Interviewer: What is the target?

Designer: A RES domain-containing protein from Marinobacter, possibly just one domain of it.

Interviewer: And the site? The sequences are these.

Target: MRIRSYAQNGVFVPSLAFLDRNFEPVRLVTDLVTPYEPETWSRRGFLEAWVPVFPGQGERWVVLYTRSSDLAGQTVIEAGAGKKPKVIPHVTKGEVGLKMVEQD

Starting minibinder: QGYEIVSARRTPDGILRVRARPSDDSDAEVRYRLRARRPLDDDPSDLAELIAAAKRASEPEPDAAIEYDPDGDLLVIEFVR

In silico complex, binder last:
């Protein structure tokens, strides 16, 4: 599964809880540290994460949310020497794109 | 095994339920607007809320039109098979 969180006035940081057919948690994915792709003239910037999914191994449900601890943080885009880093605040409102592809 | 998103709807309490089904050829991105009313952490009470949201999203409902530009508090994906 490819997840993109598109920035506007901040970025929504996704976290995932995987549940089995009995709604029992089987996997948490909460530290999706990925490089931020900066915006271009024609495209918004985004966080991108690739998360494997295992429906054939009993994963039936995924809940996508943002953590309170992530809202206390920021995405920092490092700049070269002598340049100011760019800071993207973490927010509760966002646009998330999902692409369901097999990843080997 | 690839998957495709085959439906999306918003529950009355603001959960986006998305169904994903096995597909050999799904390459489309689907976008969702999320507005978390209450950000959640990994502690036991917040995990219980995530589980409760999945249970509410699993409840049978009459077929509804798929919303254009759906938004919600949480996104719940069901792997259908």
């Amino acid at each position: 599964m490819r997840i993109r969180s598109y920035a506007q006035n901040g970025v929504f940081v996704p976290s995932l809880a995987f549940l089995d057919r009995n709604f029992e948690p089987v996997r948490l994915v909460t530290d999706l540290v990925t490089p931020y792709e900066p915006e271009t003239w024609s495209r918004r910037g985004f966080l991108e994460a690739w998360v494997p999914v295992f429906p054939g191994q009993g994963e039936r449900w995924v809940v996508l949310y943002t953590r309170s601890s992530d809202l206390a943080g920021q995405t920092v885009i490092e700049a070269g020497a002598g340049k100011k880093p760019k800071v993207i605040p973490h927010v509760t409102k966002g646009e998330v794109g999902l692409k369901m592809v097999e990843q080997d | 095994q690839g998957y495709e998103i085959v439906s999306a709807r918003r529950t009355p309490d603001g959960i986006l339920r998305v169904r994903a089904r096995p597909s050999d050829d799904s390459d489309a991105e689907v976008r969702y607007r999320l507005r978390a009313r209450r950000p959640l952490d990994d502690d036991p009470s917040d995990l219980a809320e995530l589980i409760a949201a999945a249970k509410r999203a699993s409840e049978p409902e009459p077929d509804a039109a798929i919303e254009y530009d759906p938004d919600g508090d949480l996104l719940v994906i069901e792997f259908v098979r």

Designer: The binder's third strand pairs with the target's strand around Gly94 to Leu98, and its fourth with Arg60 to Leu64. Its helix covers the target's Phe23, Val63 and Tyr65. All the structures and binding outcomes here are predictions from modeled complexes, not measurements.

Interviewer: The first trial is V30I+D42A+L50A. The binder's Val30 pairs with the target's Leu98 backbone, Asp42 bonds to Tyr65 and Arg67, and Leu50 rests on Val63 and Tyr65. Does predicted binding get worse or better?

Designer: Worse, most likely. Ile30 keeps the pairing, but Ala42 cannot make aspartate's hydrogen bond or salt bridge, and Ala50 falls short of the target's Tyr65. Either truncation could be responsible.

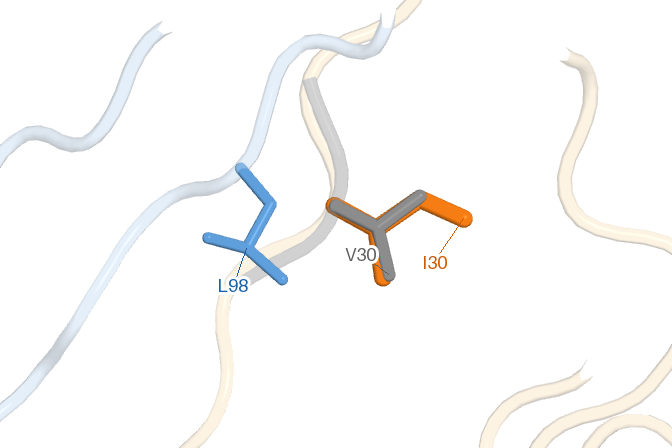
V30I beside the target's Leu98, with the old side chain gray, the new one orange and target residues blue. Here and below, any dashes link polar atoms that lie close in one sampled model; a bond that most other predictions lack is treated as absent in the text.

Interviewer: In V30L+L75V, Val30 changes again, along with Leu75, which pairs with the target's Leu64 and touches Leu64 and Leu98. Is binding lost?

Designer: No, it's predicted to be preserved. Val75 gives up the side-chain contacts, but both backbone pairings survive and may matter more. The parent sequence, meaning the best design up to this point, stays unchanged.

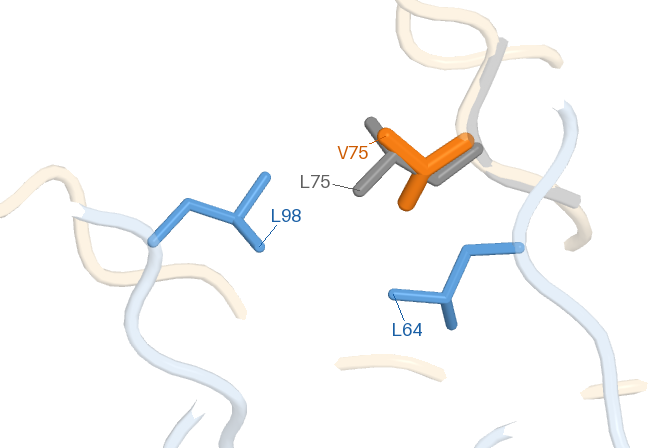
L75V with the target's Leu64 and Leu98.

Interviewer: Take A54F+F79E. Ala54 faces the target's Phe23, and Phe79 nestles among Val53, Pro55, Val62 and Met100. Does this improve binding?

Designer: No, predicted binding is far worse, and no reliable complex emerges. Glutamate would put a charge in a greasy pocket, and a ring at 54 may crowd the helix contact.

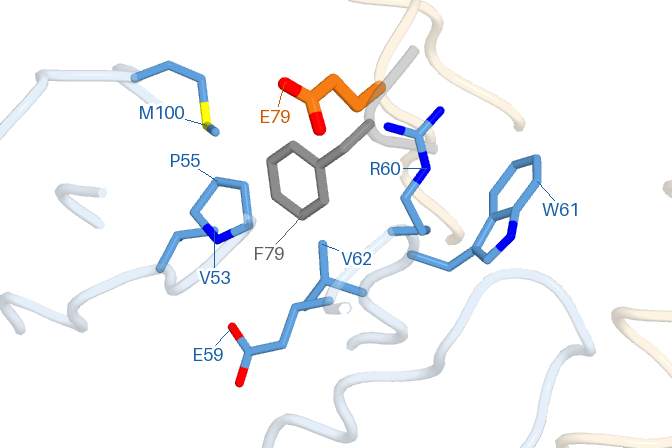
F79E among the target's Val53, Pro55, Val62 and Met100.

Interviewer: Next is A28P+L34I+R35N. Ala28 grazes the target's Leu98 and Lys99, Leu34 touches Phe12 and Val96, and Arg35 lies against Lys93. Is this variant predicted to bind more strongly?

Designer: Yes, it appears to, and it becomes the parent sequence. Ile34 keeps leucine's contacts, and Asn35 meets the target's Lys93 without opposing its positive charge. That relief is plausible, though Pro28 might also help by stiffening its loop.

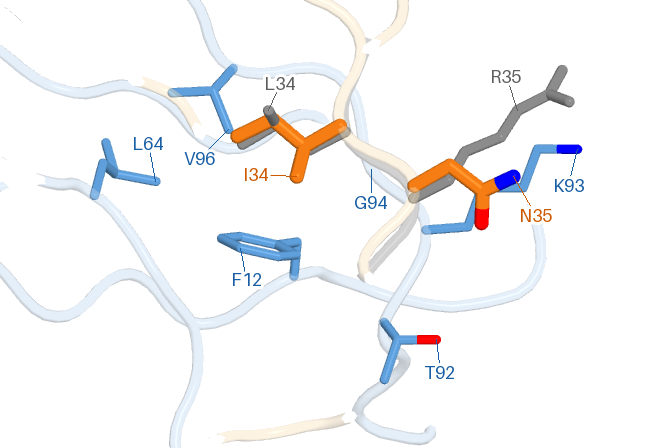
L34I+R35N near the target's Phe12, Lys93 and Val96.

Interviewer: What about D27K+N35Q+D42Y+F79D? Asp27 brushes the target's Lys99, Asn35 touches Lys93, Asp42 holds Tyr65 and Arg67, and Phe79 fills its pocket. Worse or better?

Designer: Far worse, most likely, with no dependable binding arrangement. An acid in place of the binder's Phe79 is again suspect, but the other edits could share the blame.

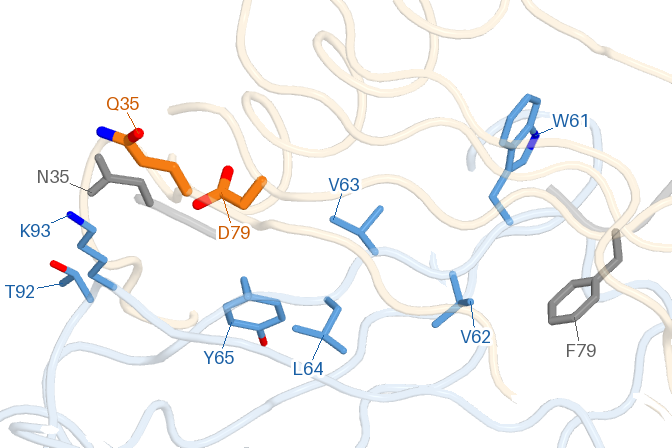
F79D+N35Q laid onto the earlier design's pose, with the target's Trp61 to Tyr65, Thr92 and Lys93.

Interviewer: Consider Q1K+S58F+F79Y. Gln1 skims the target's Glu102, Ser58 meets Phe23 and Trp61, and Phe79 sits by Val53 and Pro55. Is binding lost?

Designer: Yes, predicted binding declines sharply, and the binder's placement is uncertain. Tyr79 keeps a ring, but its hydroxyl may not suit the pocket. Phe58 could equally be too bulky where serine fits.

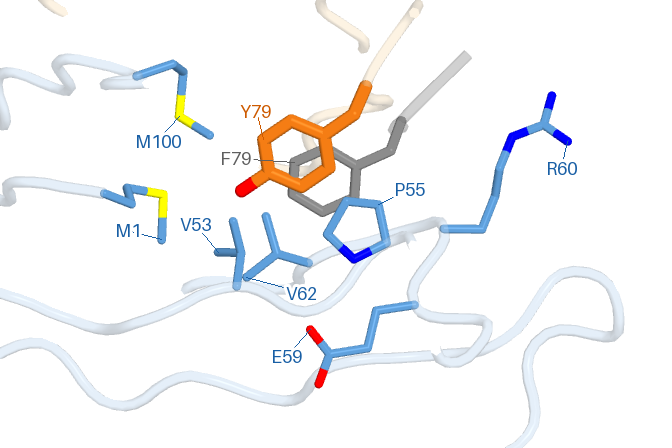
F79Y with the target's Val53, Pro55, Val62 and Met100.

Interviewer: Now L40F+K55R+L75I+R81Q. Leu40 lies against the target's Tyr65, Lys55 against Phe23, and Leu75 against Leu64 and Leu98, while Arg81 has no lasting partner. Does this improve binding?

Designer: Yes, in the prediction, and all four edits carry forward. Phe40 offers the target's Tyr65 an aromatic neighbor, Arg55 stays on Phe23, and Ile75 keeps only the backbone pairing. Gln81 reaches the target's Arg60, perhaps because it no longer shares its charge. No single edit can take the credit.

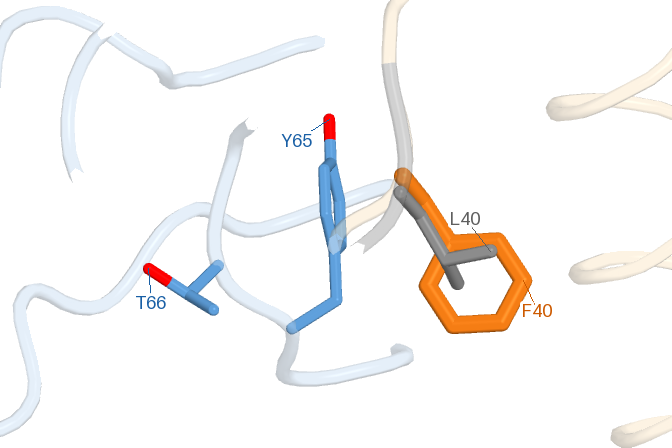
L40F beside the target's Tyr65 and Thr66.

Interviewer: In A20S+L74V+I77T, Ala20 is just within reach of the target's Met100, Leu74 brushes Val63 to Tyr65, and Ile77 contacts Met1, Val62 and Leu98. Is stronger binding predicted?

Designer: No, it appears much weaker. Ser20 changes little and Val74 settles on the target's Val63, but Thr77 loses Met1 and Leu98. A smaller, polar side chain probably serves that hydrophobic patch poorly.

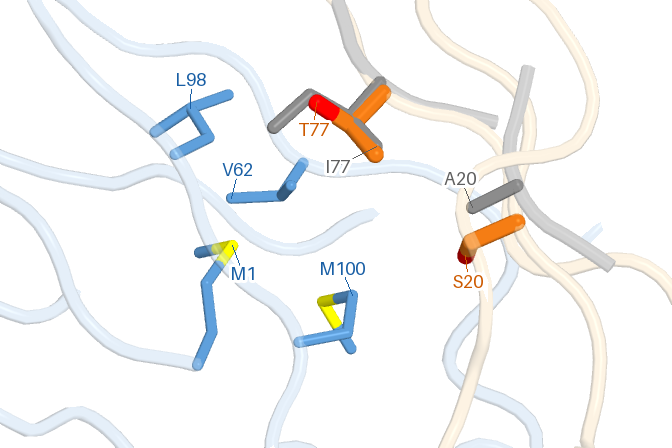
I77T+A20S with the target's Met1, Val62, Leu98 and Met100.

Interviewer: Then G2R+D24A+F40H+L47V. Gly2 is loosely near the target's Glu102, Asp24 has no regular partner, Phe40 touches Tyr65, and Leu47 touches Pro25. Which way does predicted binding go?

Designer: It most likely gets worse. Arg2 gains contact with the target's Glu102, but Val47 hardly reaches Pro25, and His40 presents a more polar ring to Tyr65. Weaker hydrophobic cover may be the cost.

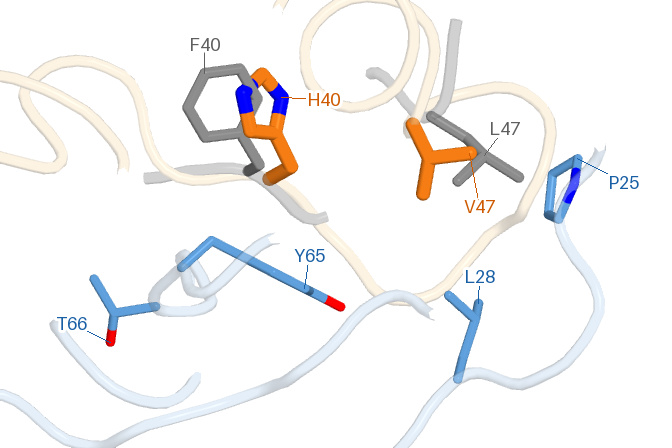
F40H+L47V near the target's Pro25, Leu28, Tyr65 and Thr66.

Interviewer: Take R31Y+Y32E+P39I. Arg31 bonds to the target's Tyr6 and Glu95, close to the like-charged Arg44. Tyr32 covers Leu98, and Pro39 lies along Thr66 to Ser68 and Leu71. Is binding lost?

Designer: Yes, a large decline is predicted. Tyr31 hydrogen-bonds to the target's Arg44 and Glu95 but forfeits the salt bridge, and Glu32 leaves Leu98. Ile39 shifts onto Tyr65, which the binder's Phe40 loses. The new hydrogen bonds apparently don't make up for the disruption.

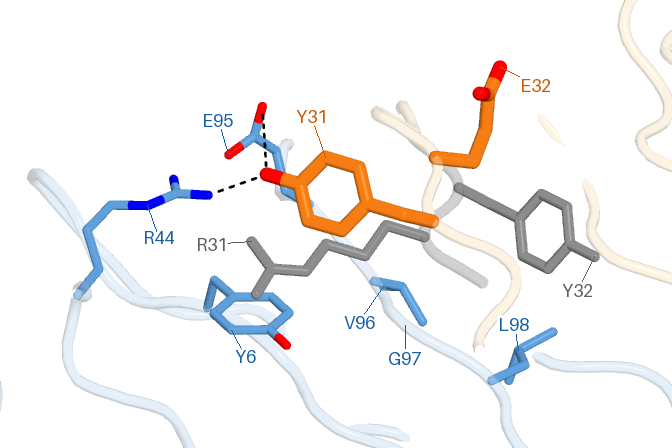
R31Y+Y32E with the target's Tyr6, Arg44, Glu95 and Leu98.

Interviewer: Y32E+F79I replaces both the ring on the target's Leu98 and the ring in the Val53 pocket. Does it improve binding?

Designer: No, it makes predicted binding worse. Glu32 again keeps only its backbone pairing. Ile79 still touches the target's Val53 and Pro55 but misses Val62, so it may underfill the pocket. Either loss could matter.

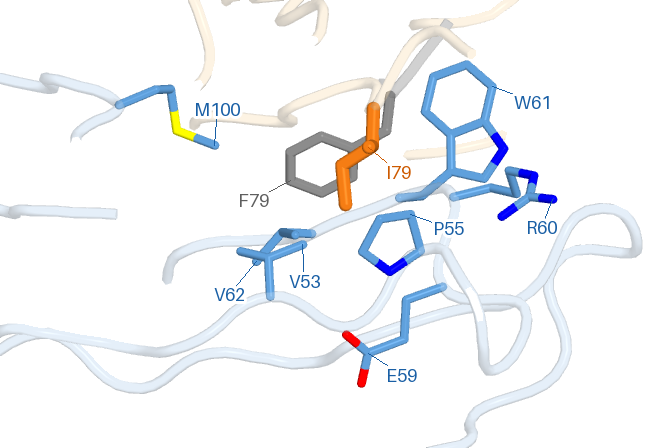
F79I with the target's Val53, Pro55, Glu59, Arg60 and Val62.

Interviewer: Next is Y3M+D24Y+R31P+A54F. Tyr3 touches the target's Pro55 and Met100, Asp24 is free, Arg31 engages Tyr6 and Glu95, and Ala54 faces Phe23. Is this one expected to bind more strongly?

Designer: No, far more weakly, and the modeled complex can't be trusted. Proline lacks a backbone NH and may distort the binder's pairing strand. Phe54 also appears again in a variant that finds no clear fit, though never alone.

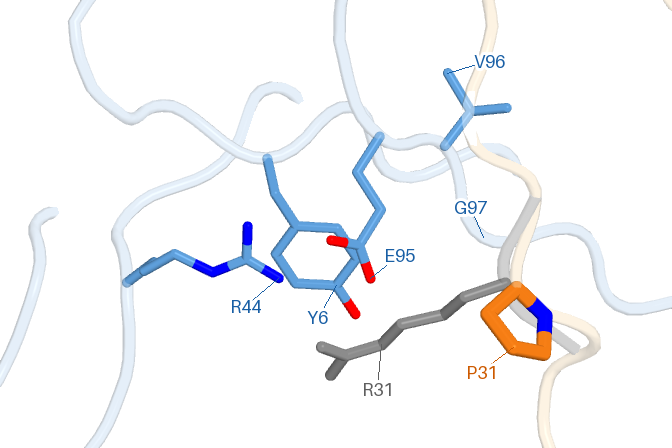
R31P near the target's Tyr6, Arg44 and Glu95.

Interviewer: What of V30Y+D42L? Val30 pairs with the target's Leu98, and in the current parent sequence Asp42 only grazes Leu28. Worse or better?

Designer: Better, most likely, and both edits are kept. Tyr30 makes the same backbone pairing, while Leu42 settles against the target's Leu28, Thr30 and Tyr65. Turning a nearly idle charge into hydrophobic contact is the likelier explanation, although the edits aren't separated.

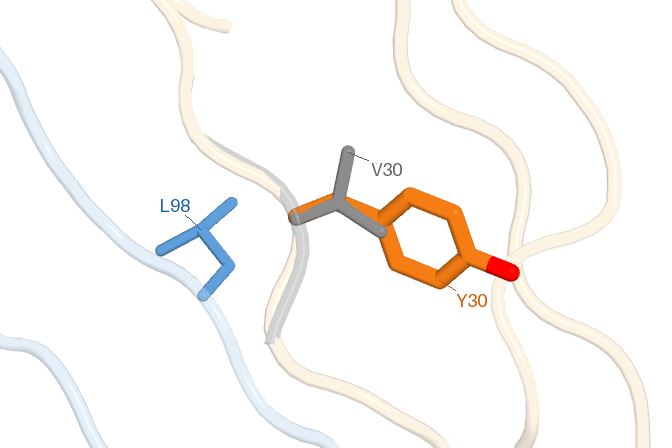
V30Y beside the target's Leu98.

Interviewer: In N35D+L42G+L50I+Q81R, Asn35 touches the target's Lys93, Leu42 has the patch you just described, Leu50 covers Val63 and Tyr65, and Gln81 meets Arg60. Is binding lost?

Designer: Yes, it's predicted to decline. Asp35 and Ile50 keep their partners, but Gly42 and Arg81 lose theirs. This partly undoes two earlier gains, which fits a role for the binder's Leu42 and Gln81.

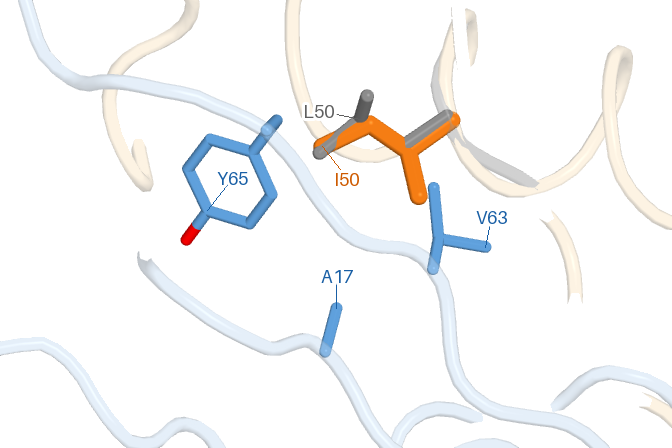
L50I with the target's Ala17, Val63 and Tyr65.

Interviewer: Consider Y30F+I75V+E78R. Tyr30 and Ile75 pair with the target's Leu98 and Leu64 backbones, and Glu78 lies on Trp61. Does this improve binding?

Designer: No, predicted binding is far worse. Both pairings persist, and Arg78 still touches the target's Trp61, but it brings a positive charge near Arg60. I suspect that repulsion, since valine at 75 is tolerated in an earlier trial.

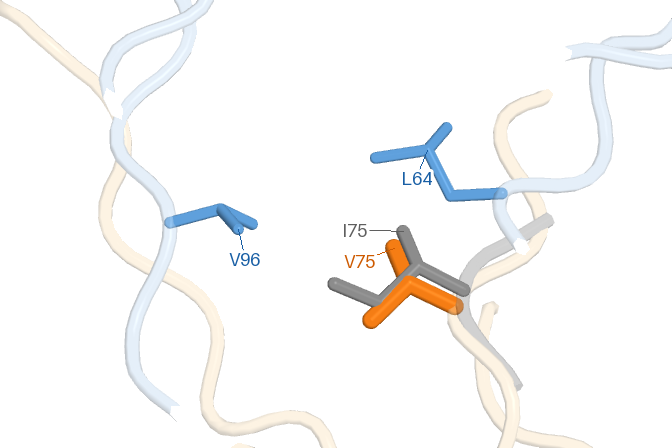
I75V near the target's Leu64 and Val96.

Interviewer: Now I5V+D27R+E29F+L50M. Ile5 touches the target's Met100, Asp27 skims Lys99 and Met100, Glu29 bonds to Arg2 and Tyr6, and Leu50 rests on Val63 and Tyr65. Is stronger binding predicted?

Designer: No, it appears weaker. Met50 keeps its contacts and Arg27 gains a hydrogen bond with the target's Lys99, but Val5 loses Met100. Phe29 spreads over Arg2, Arg4 and Gly97 to Lys99 while giving up the salt bridge and hydrogen bond. That basic patch probably prefers an acid.

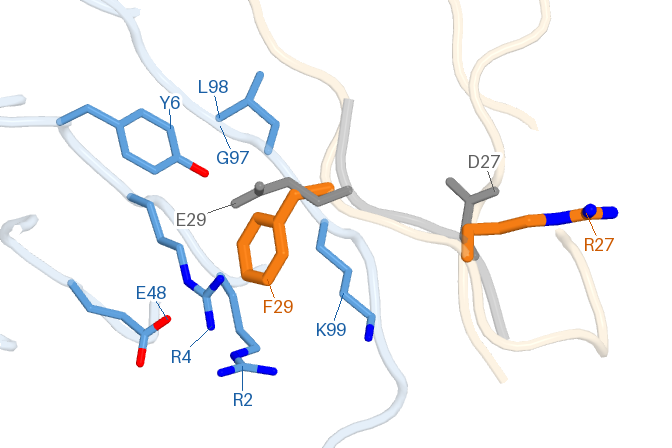
E29F+D27R with the target's Arg2, Arg4, Tyr6 and Lys99.

Interviewer: In R17F+A36V+V76Y, Arg17 brushes the target's Trp61, Ala36 pairs with Thr92, and Val76 sits on Trp61 and Val63. Does predicted binding get worse or better?

Designer: Much worse, most likely. Phe17 gains the target's Trp61 and Val36 gains Phe12, but Tyr76 loses Trp61. The binder's Leu50 and Ile51 also lose Tyr65 and Leu19, so the added bulk may be displacing the helix.

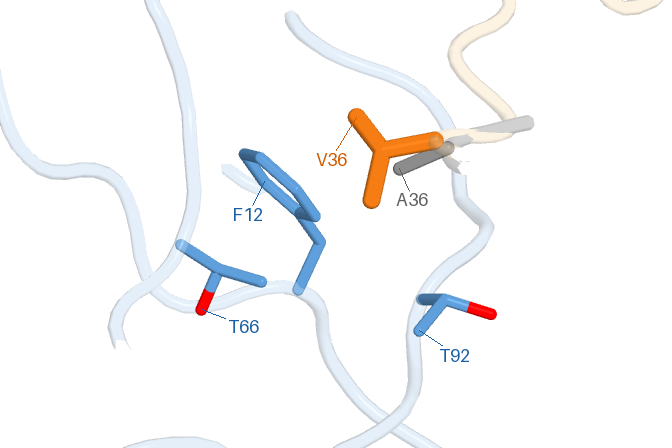
A36V with the target's Phe12, Thr66 and Thr92.

Interviewer: Which design comes out best overall?

Designer: The one combining A28P+L34I+R35N, L40F+K55R+L75I+R81Q and V30Y+D42L. It is predicted to bind far better than the start, with a confidently modeled interface.

Its sequence: QGYEIVSARRTPDGILRVRARPSDDSDPEYRYRINARRPFDLDPSDLAELIAAARRASEPEPDAAIEYDPDGDLIVIEFVQ

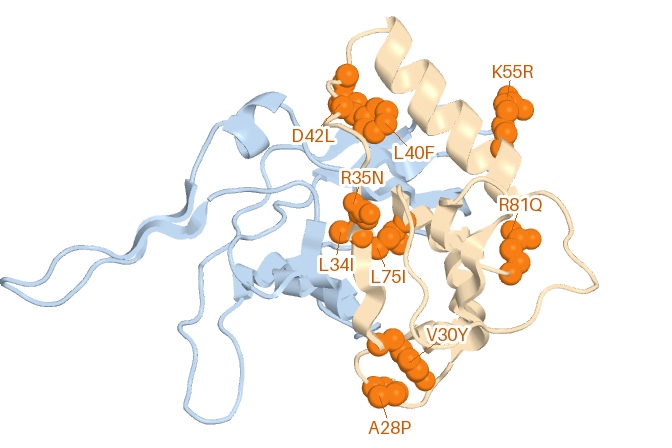
The final complex, with the target pale blue, the binder pale orange and side chains that differ from the start as orange spheres.

Interviewer: So what does this target want from a binder?

Designer: The predictions favor backbone pairing along both target strands, backed by well-fitted hydrophobic side chains. On the binder, that means Phe79 in the Val53 pocket, Ile77 and Tyr32 against Leu98, a compact Val76 on Trp61, and Phe40, Leu42 and Leu50 around Tyr65. They also favor the binder's Glu29 by the target's Arg2, Arg31 by Tyr6 and Glu95, and neutral amides at 35 and 81.

They disfavor positive charges near the target's Arg60 and Lys93, acidic or polar replacements at binder positions 32, 77 and 79, proline at 31, and large rings at 54, 58 and 76. Because every trial combines edits, each preference remains an inference.